Mutating an antibody Fv against an HMA domain-containing protein

The target, an HMA domain-containing protein from the Microgenomates group: MIKKTYKIKGMHCSSCPMLIEGELEDIGVKSRANYQKQIVEVEIEDERVTDEDIRQAVKRAGYEVEI

The starting heavy chain (HC) and light chain (LC) variable domains, each numbered sequentially: VH: EVQLVESGGGLVQPGGSLRLSCAASGYDISSYIMNWVRQAPGKGLEWVGMIAAENDKPRYNQKFKDRFTISVDKSKNTLYLQMNSLRAEDTAVYYCARLDGEDGGLNLDYWGQGTLVTVSS VL: DIQMTQSPSSLSASVGDRVTITCRASKTIEDNLAWYQQKPGKAPKLLIYSADTLESGVPSRFSGSGSGTDFTLTISSLQPEDFATYYCQQTYSTRFTFGQGTKVEIK

A model of the two together, with the target as the first chain:
């Protein structure tokens, strides 16, 4: 199991982090988004899940990953 | 202060369509995820879906994905539910509800009074 | 989807009674649980979120407890206005689900 943290751009709605969590859930990734810190923490059990998979899930939720 | 008022319910035949509205006042709908929740007569609560007005991204209960569409008009502070191909089992009171996450715990803190949709032949 | 099962489905109680309602999740939801009260013909009203946090304006006779899969709503001294149906809801998964409800009736 791998844990990673990604910075997220543009969350202005306190409940909207759930959208990111939903898109990650859809690809089998457990996560927690934090509105105040503007981050998402993920737990990756499936080695086939890549950084690009995470980035695309965040994009589907309407946000962007920062470096 | 915060108020949610649903409208647009009524009697419709199977196969028909109906658009529900939820007018929000006392807050900016762009600051929250909004939800639709339904309740068939004498039954429990069933989540229909949600939308973030901030980015126009909806999520649905898979049961409804192909027939129902959630949208928002930020300039009118109003949430919509478009229902197509209606069936008898869609007969329910439809509520809109606001999802709050301000102190980290998610909850539906304000609900409208609901609008009744009756699908009958 | 995460199934939420409430017990009992209904109960009869007298004013002043201590009432306990349980809610069980089919997998761990940590503390991501809310409780709602609904009176006939009315919309649900939020009572408790995060398993044990009382919503502003809700009487202190209501309390919540639990984490993981097993949760409890307690009314310490039942009042006439508390006769209603109570629902739990998980907010762990974005596909929200509710318990089937517990109806609290006058004995």
């Amino acid at each position: 199991m791998i844990k990673k943290t990604y910075k997220i751009k543009g969350m202005h709605c306190s409940s909207c982090p759930m959208l990111i969590e939903g898109e990650l859930e859809d690809i089998g990734v457990k996560s927690r988004a934090n509105y105040q810190k503007q981050i998402v923490e993920v737990e990756i059990e499936d080695e086939r899940v890549t950084d690009e998979d995470i980035r695309q899930a965040v994009k589907r939720a309407g946000y962007e990953v920062e470096i | 202060e915060v108020q949610l008022v649903e409208s647009g319910g009524g009697l419709v035949q199977p196969g028909g369509s109906l658009r529900l509205s939820c007018a929000a006042s006392g807050y900016d709908i762009s600051s929250y995820i909004m939800n639709w929740v339904r309740q068939a007569p004498g039954k429990g609560l069933e989540w229909v879906g949600m939308i973030a007005a901030e980015n126009d991204k909806p999520r649905y209960n898979q049961k409804f994905k192909d027939r129902f569409t959630i949208s928002v008009d930020k300039s009118k502070n109003t949430l919509y539910l478009q229902m197509n191909s209606l069936r008898a089992e869609d007969t329910a009171v439809y509520y809109c509800a606001r999802l709050d996450g301000e102190d980290g715990g998610l909850n539906l803190d304000y609900w409208g009074q609901g609008t009744l949709v009756t699908v009958s032949s | 989807d995460i199934q939420m099962t409430q017990s009992p489905s209904s109960l009869s109680a007298s004013v002043g009674d201590r009432v306990t309602i349980t809610c069980r999740a089919s997998k761990t939801i940590e503390d991501n649980l809310a409780w709602y009260q609904q009176k006939p013909g009315k919309a649900p009203k939020l009572l408790i979120y995060s398993a044990d946090t009382l919503e502003s304006g809700v009487p202190s006779r209501f309390s919540g407890s639990g984490s993981g899969t097993d949760f409890t709503l307690t009314i310490s001294s039942l009042q006439p206005e508390d006769f209603a149906t109570y629902y739990c809801q998980q907010t762990y998964s974005t596909r929200f689900t509710f318990g089937q409800g517990t109806k609290v009736e006058i004995k």

All structures here are computed, and every binding outcome is a prediction drawn from them rather than a measurement.

1. HC S31R with HC A52L is predicted to diminish binding, so the starting design remains the incumbent. Position 31 in CDR-H1 only skims the target either way, and L52 in CDR-H2 meets target L19 as alanine did. Nearby, HC I33 and E54 lose hydrogen bonds to target S15 and H12, respectively. Added bulk may displace these loops, though either mutation could be responsible.

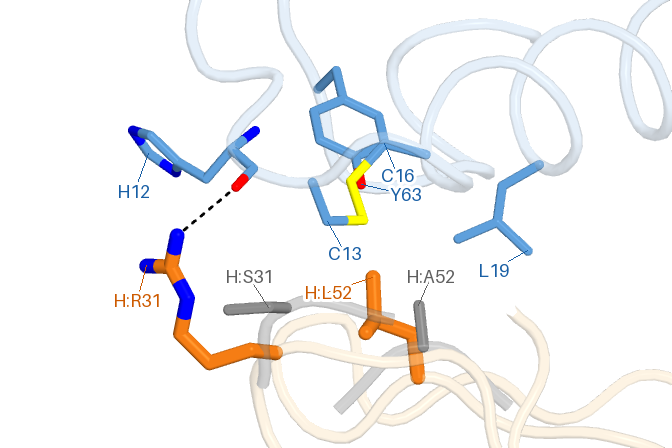
HC A52L and S31R near target H12, C13, C16 and L19, with old side chains gray, new ones orange and target residues blue. Only one of the repeated predictions is pictured each time, with dashes for its possible hydrogen bonds; a bond that most other predictions lack is treated as absent in the text.

2. With HC Y32F and HC P58T, computed binding goes up, and this mutant becomes the incumbent. Position 32 in CDR-H1 sheds its hydroxyl but still only brushes target C13 and S15, now also S14. Neither residue at 58 in CDR-H2 makes lasting contact. The contacts do not explain the gain.

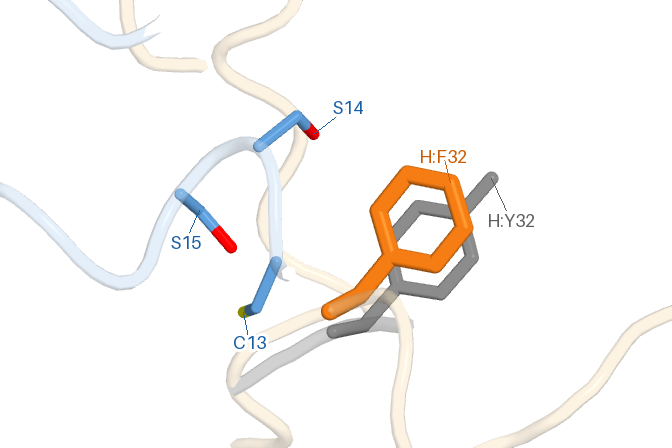
HC Y32F beside target C13, S14 and S15.

3. HC L99V plus LC E30K is predicted to be deleterious and is discarded. In CDR-H3, valine reaches target M18 but loses the backbone hydrogen bond to target S15. In CDR-L1, lysine forfeits glutamate's salt bridges with target K30 and R32. Repulsion from that positive patch is plausible, but the mutations are not tested separately.

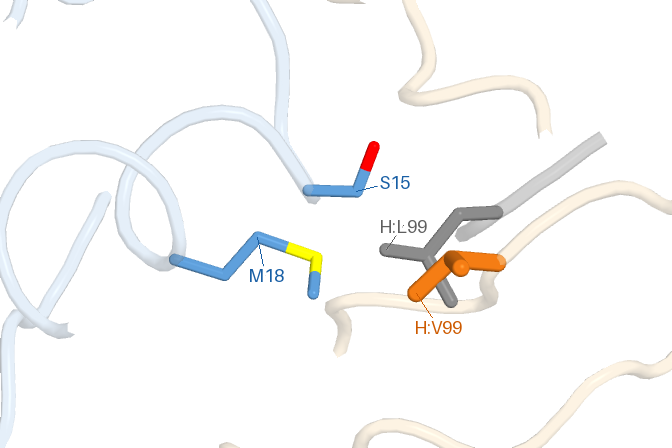
HC L99V with target S15 and M18.

4. HC L106Y with LC N32D is expected to enhance affinity, making a new incumbent. In CDR-H3, tyrosine keeps leucine's contacts with target S15 and M18, extends to E21, and hydrogen-bonds to E21 and the M18 backbone. In CDR-L1, aspartate turns a glancing contact with target R32 into a salt bridge. Both appear to suit their partners.

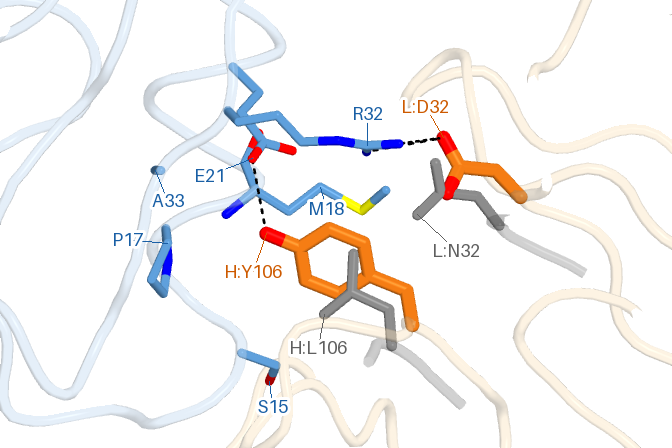
HC L106Y and LC N32D around target S15, M18, E21 and R32.

5. HC E54G is predicted to diminish binding, and the incumbent stays. This CDR-H2 glutamate lies against target H12, C13 and Y63, hydrogen-bonding to Y63 and the backbones of H12 and C13. Glycine merely grazes H12. New contacts from HC M50 and L99 to target M18 apparently fail to compensate here.

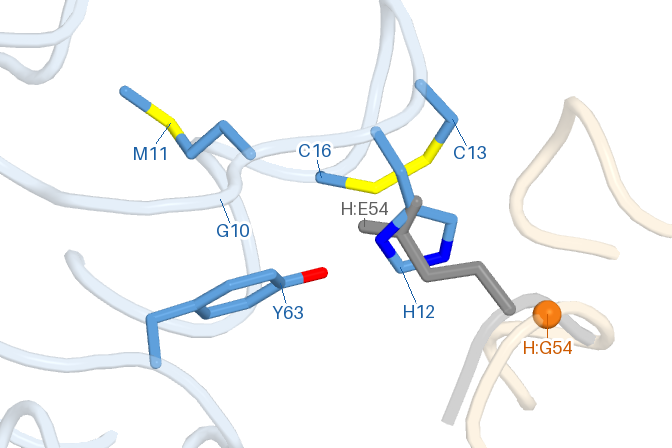
HC E54G near target H12, C13 and Y63.

6. On reverting with HC Y106L, computed binding goes down, so tyrosine is retained. Leucine still touches target S15 and M18 but cannot reach E21 or form tyrosine's hydrogen bonds. LC R95 also loses its salt bridge with target D26. This single reversion shows that tyrosine contributes in its own right.

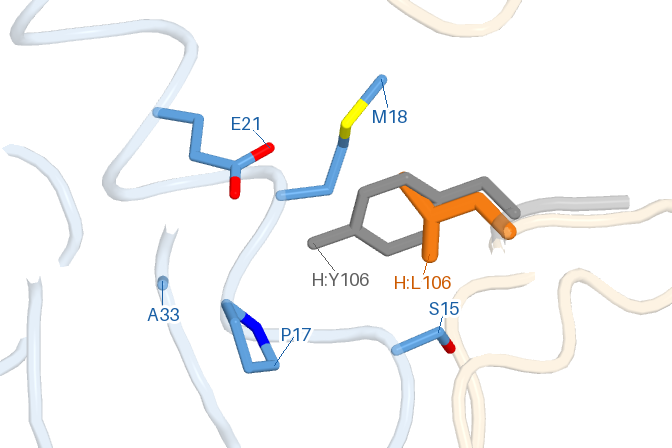
HC Y106L with target S15, M18 and E21.

7. LC T91E is predicted to be neutral and is not adopted. Both side chains at this CDR-L3 position sit at the fringe of target M18, whose nonpolar side chain offers the new charge no partner.

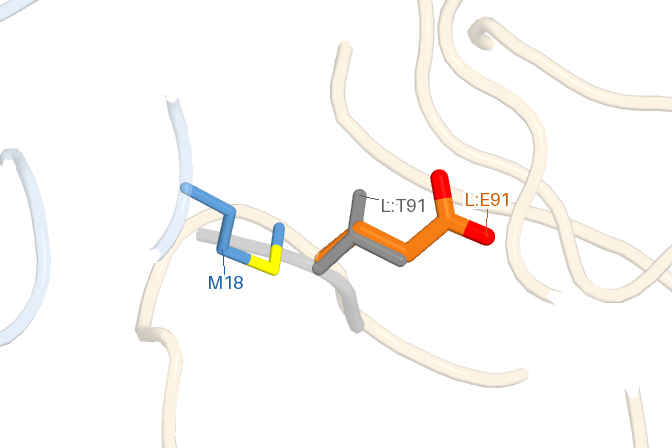
LC T91E beside target M18.

8. HC I33V with HC E54G leaves computed binding about level, and the incumbent holds. In CDR-H1, valine preserves the backbone hydrogen bond to target S15 and the packing against S15, C16 and L19. Glycine again gives up E54's network, and LC E30 loses its salt bridge with target K30. Valine may offset the penalty seen in mutant 5, but the contacts do not show how.

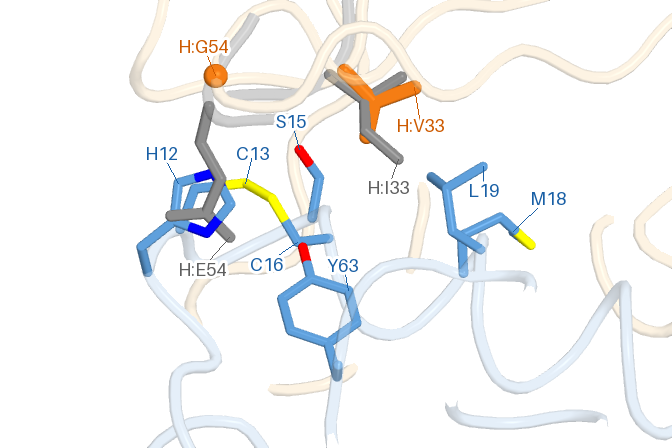
HC I33V and E54G near target H12, C13, S15, C16, L19 and Y63.

9. HC S31N plus HC I33M is expected to leave affinity much the same and is set aside. Asparagine keeps the backbone-to-backbone hydrogen bond with target S14, though not serine's additional bond. Methionine reproduces isoleucine's contacts with target S15, C16 and L19, suggesting that various hydrophobic side chains fit there.

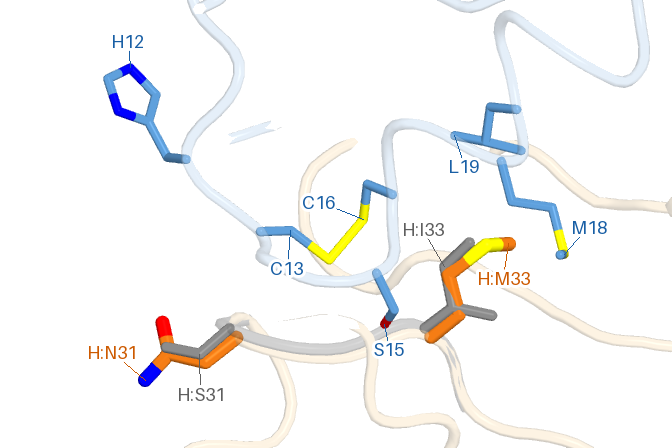
HC I33M and S31N near target C13, S15, C16 and L19.

10. For HC S31T, the prediction is neutral, so serine stays. Threonine likewise keeps only the backbone-to-backbone bond with target S14, which needs no particular side chain. LC R95 loses its salt bridge with target D26 at no evident cost.

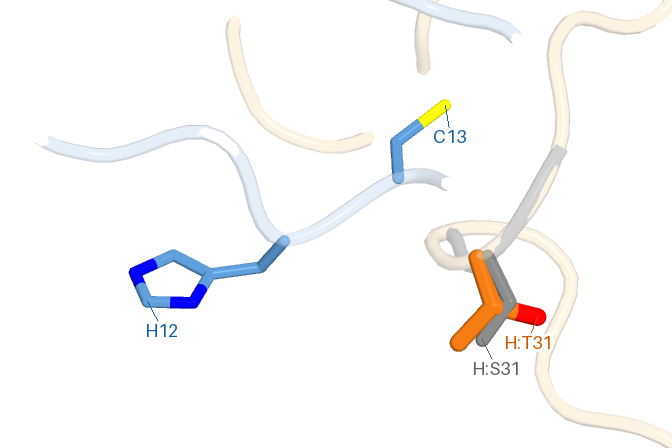
HC S31T near target H12 and C13.

11. With HC Y106F and LC E30G, computed binding hardly moves, and the incumbent remains. Phenylalanine loses tyrosine's hydrogen bonds but covers target S15, M18 and E21 and adds P17. Glycine removes the salt bridges with target K30 and R32. Since leucine at 106 fared worse, the aromatic ring may matter more than the hydroxyl, although new packing elsewhere could mask losses.

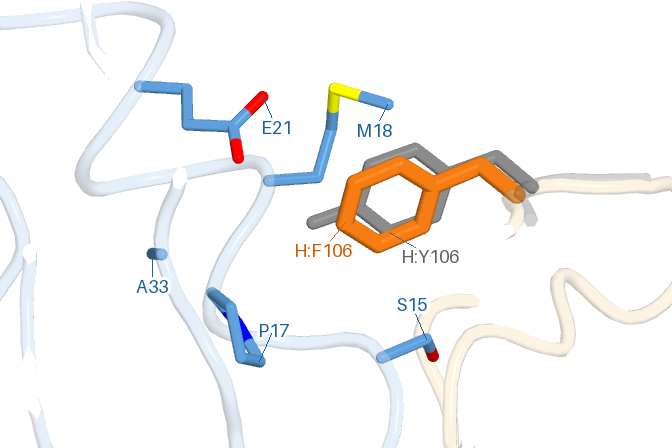
HC Y106F against target S15, P17, M18 and E21.

12. HC F32Y with LC Y92F is predicted to be neutral and is dropped. Either ring at HC 32 only skirts target C13, S14 and S15, while LC 92 in CDR-L3 loses a faint contact with target K30. This hints that HC P58T mattered in mutant 2, without isolating it.

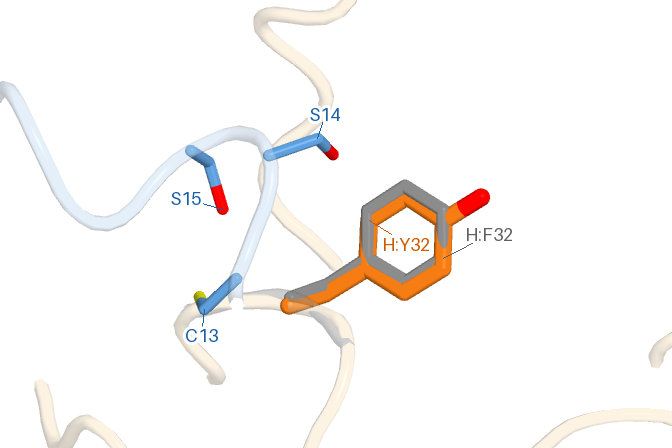
HC F32Y beside target C13, S14 and S15.

13. LC T94S is predicted to boost binding and gives the next incumbent. In CDR-L3, serine keeps the hydrogen bonds to target E25 and the contact with M18 but no longer touches G22. HC M50 and L99 gain contact with target M18. Removing a methyl may let the helix settle closer, though those gains also appear in mutants that do not improve.

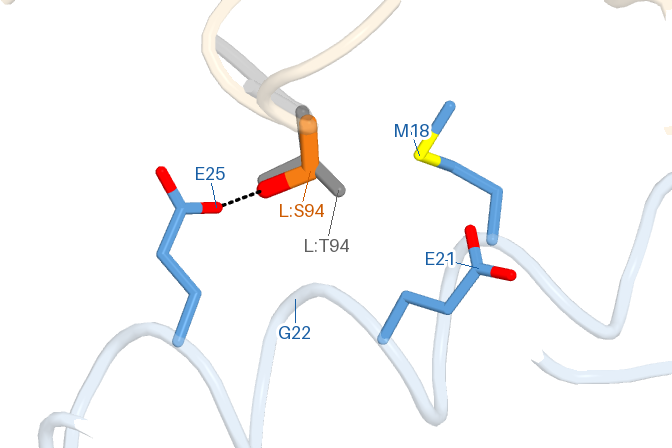
LC T94S with target M18, G22 and E25.

14. HC A52G is expected to make little difference to affinity, and alanine is kept. In this incumbent, alanine only lightly meets target C16 and L19, as does glycine, so the methyl seems to contribute little.

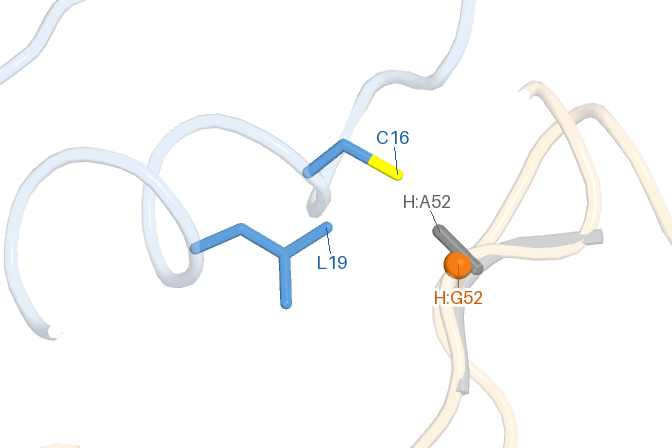
HC A52G near target C16 and L19.

15. HC E102D with HC G104Y is predicted to be beneficial, and this CDR-H3 mutant takes over as incumbent. Glutamate touched target S14 and made a backbone hydrogen bond to Q36; the shorter aspartate rests against P17 and bonds to the Y35 backbone. HC Y106 also gains target P17. Position 104 makes no lasting contact before or after, though replacing glycine could restrain the loop. Neither mutation can be credited alone.

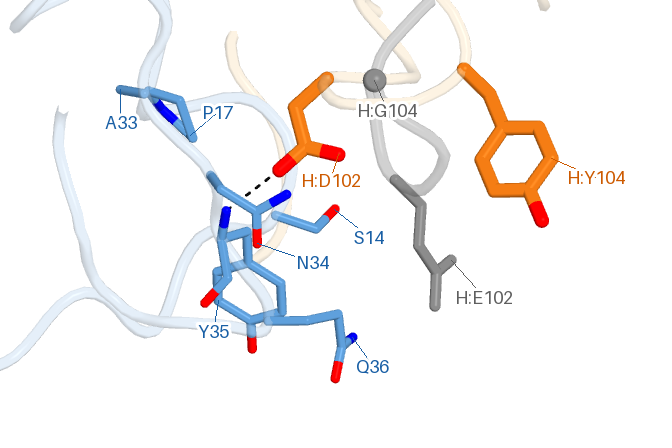
HC E102D and G104Y near target S14, P17, Y35 and Q36, with the old binder superimposed on the new pose.

16. Under HC S31G and HC F32L, computed binding is essentially unchanged, so neither is kept. Glycine preserves the backbone hydrogen bonding with target S14, and leucine stays as peripheral as phenylalanine. Neither side chain seems essential.

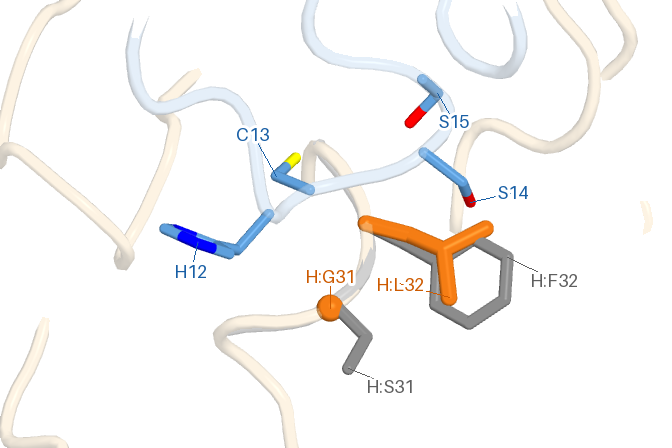
HC S31G and F32L near target H12, C13, S14 and S15.

17. HC S31F is predicted to be neutral, leaving the incumbent in place. The bonds to target S14 persist, and the large ring finds no new partner.

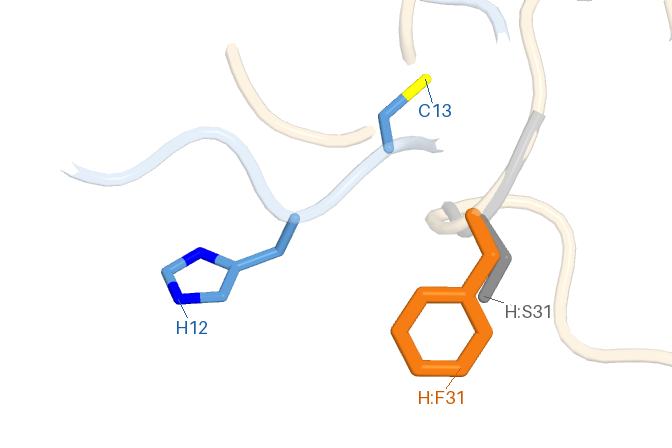
HC S31F near target H12 and C13.

18. HC S31D brings no clear change in expected affinity and is not carried forward. Aspartate also preserves the bonds to target S14 without adding a salt bridge, again suggesting that this position works through its backbone.

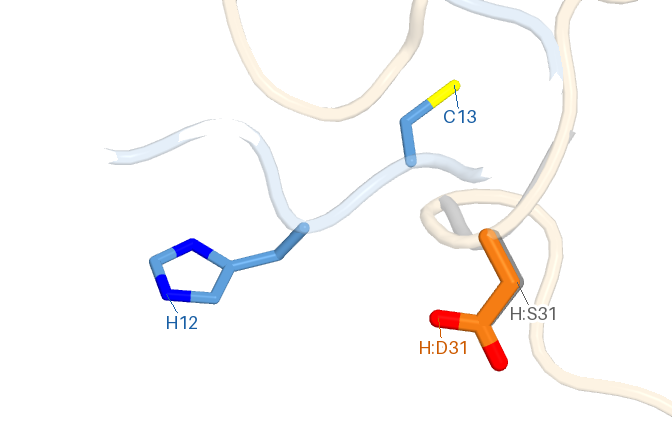
HC S31D near target H12 and C13.

The best design is mutant 15, carrying HC Y32F, P58T, E102D, G104Y and L106Y with LC N32D and T94S. It is predicted to bind far better than the start, with a confidently modeled interface.

Its sequences: VH: EVQLVESGGGLVQPGGSLRLSCAASGYDISSFIMNWVRQAPGKGLEWVGMIAAENDKTRYNQKFKDRFTISVDKSKNTLYLQMNSLRAEDTAVYYCARLDGDDYGYNLDYWGQGTLVTVSS VL: DIQMTQSPSSLSASVGDRVTITCRASKTIEDDLAWYQQKPGKAPKLLIYSADTLESGVPSRFSGSGSGTDFTLTISSLQPEDFATYYCQQTYSSRFTFGQGTKVEIK

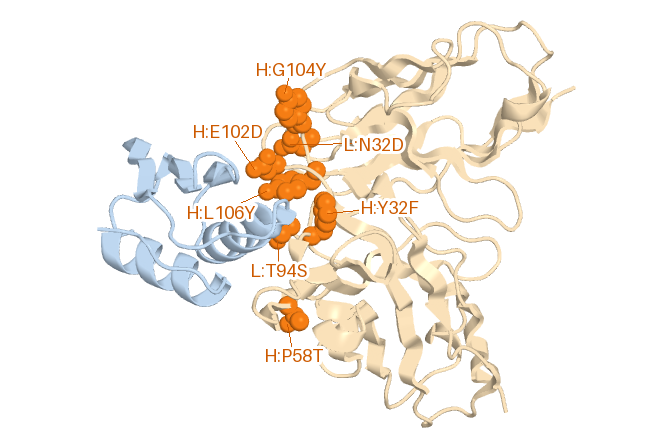
The final complex, with the target pale blue, the binder pale orange and side chains that differ from the start as orange spheres.

The predictions favor a binder that surrounds target M18 and L19 with hydrophobic side chains, here HC I33, M50, L99 and Y106 and LC F96. An aromatic residue is preferred at HC 106, while HC 33 appears to accept valine or methionine. Backbone hydrogen bonds from HC 31, 33 and 99 hold target S14 and S15, and HC 31 tolerates widely different side chains.

Around this core, the models favor matched polar groups: HC E54 at target H12, C13 and Y63, and serine at LC 94 facing target E25. HC R59 and LC R95 meet the target's acidic E23, E25 and D26, although R59 and R95 are never mutated. LC E30 and D32 face the target's basic K30 and R32, with E30 apparently dispensable. In CDR-H3, HC D102 and Y104 are favored as a pair.

The predictions argue against leucine at HC 106, glycine at HC 54 on its own, HC R31 combined with L52, and HC V99 combined with LC K30.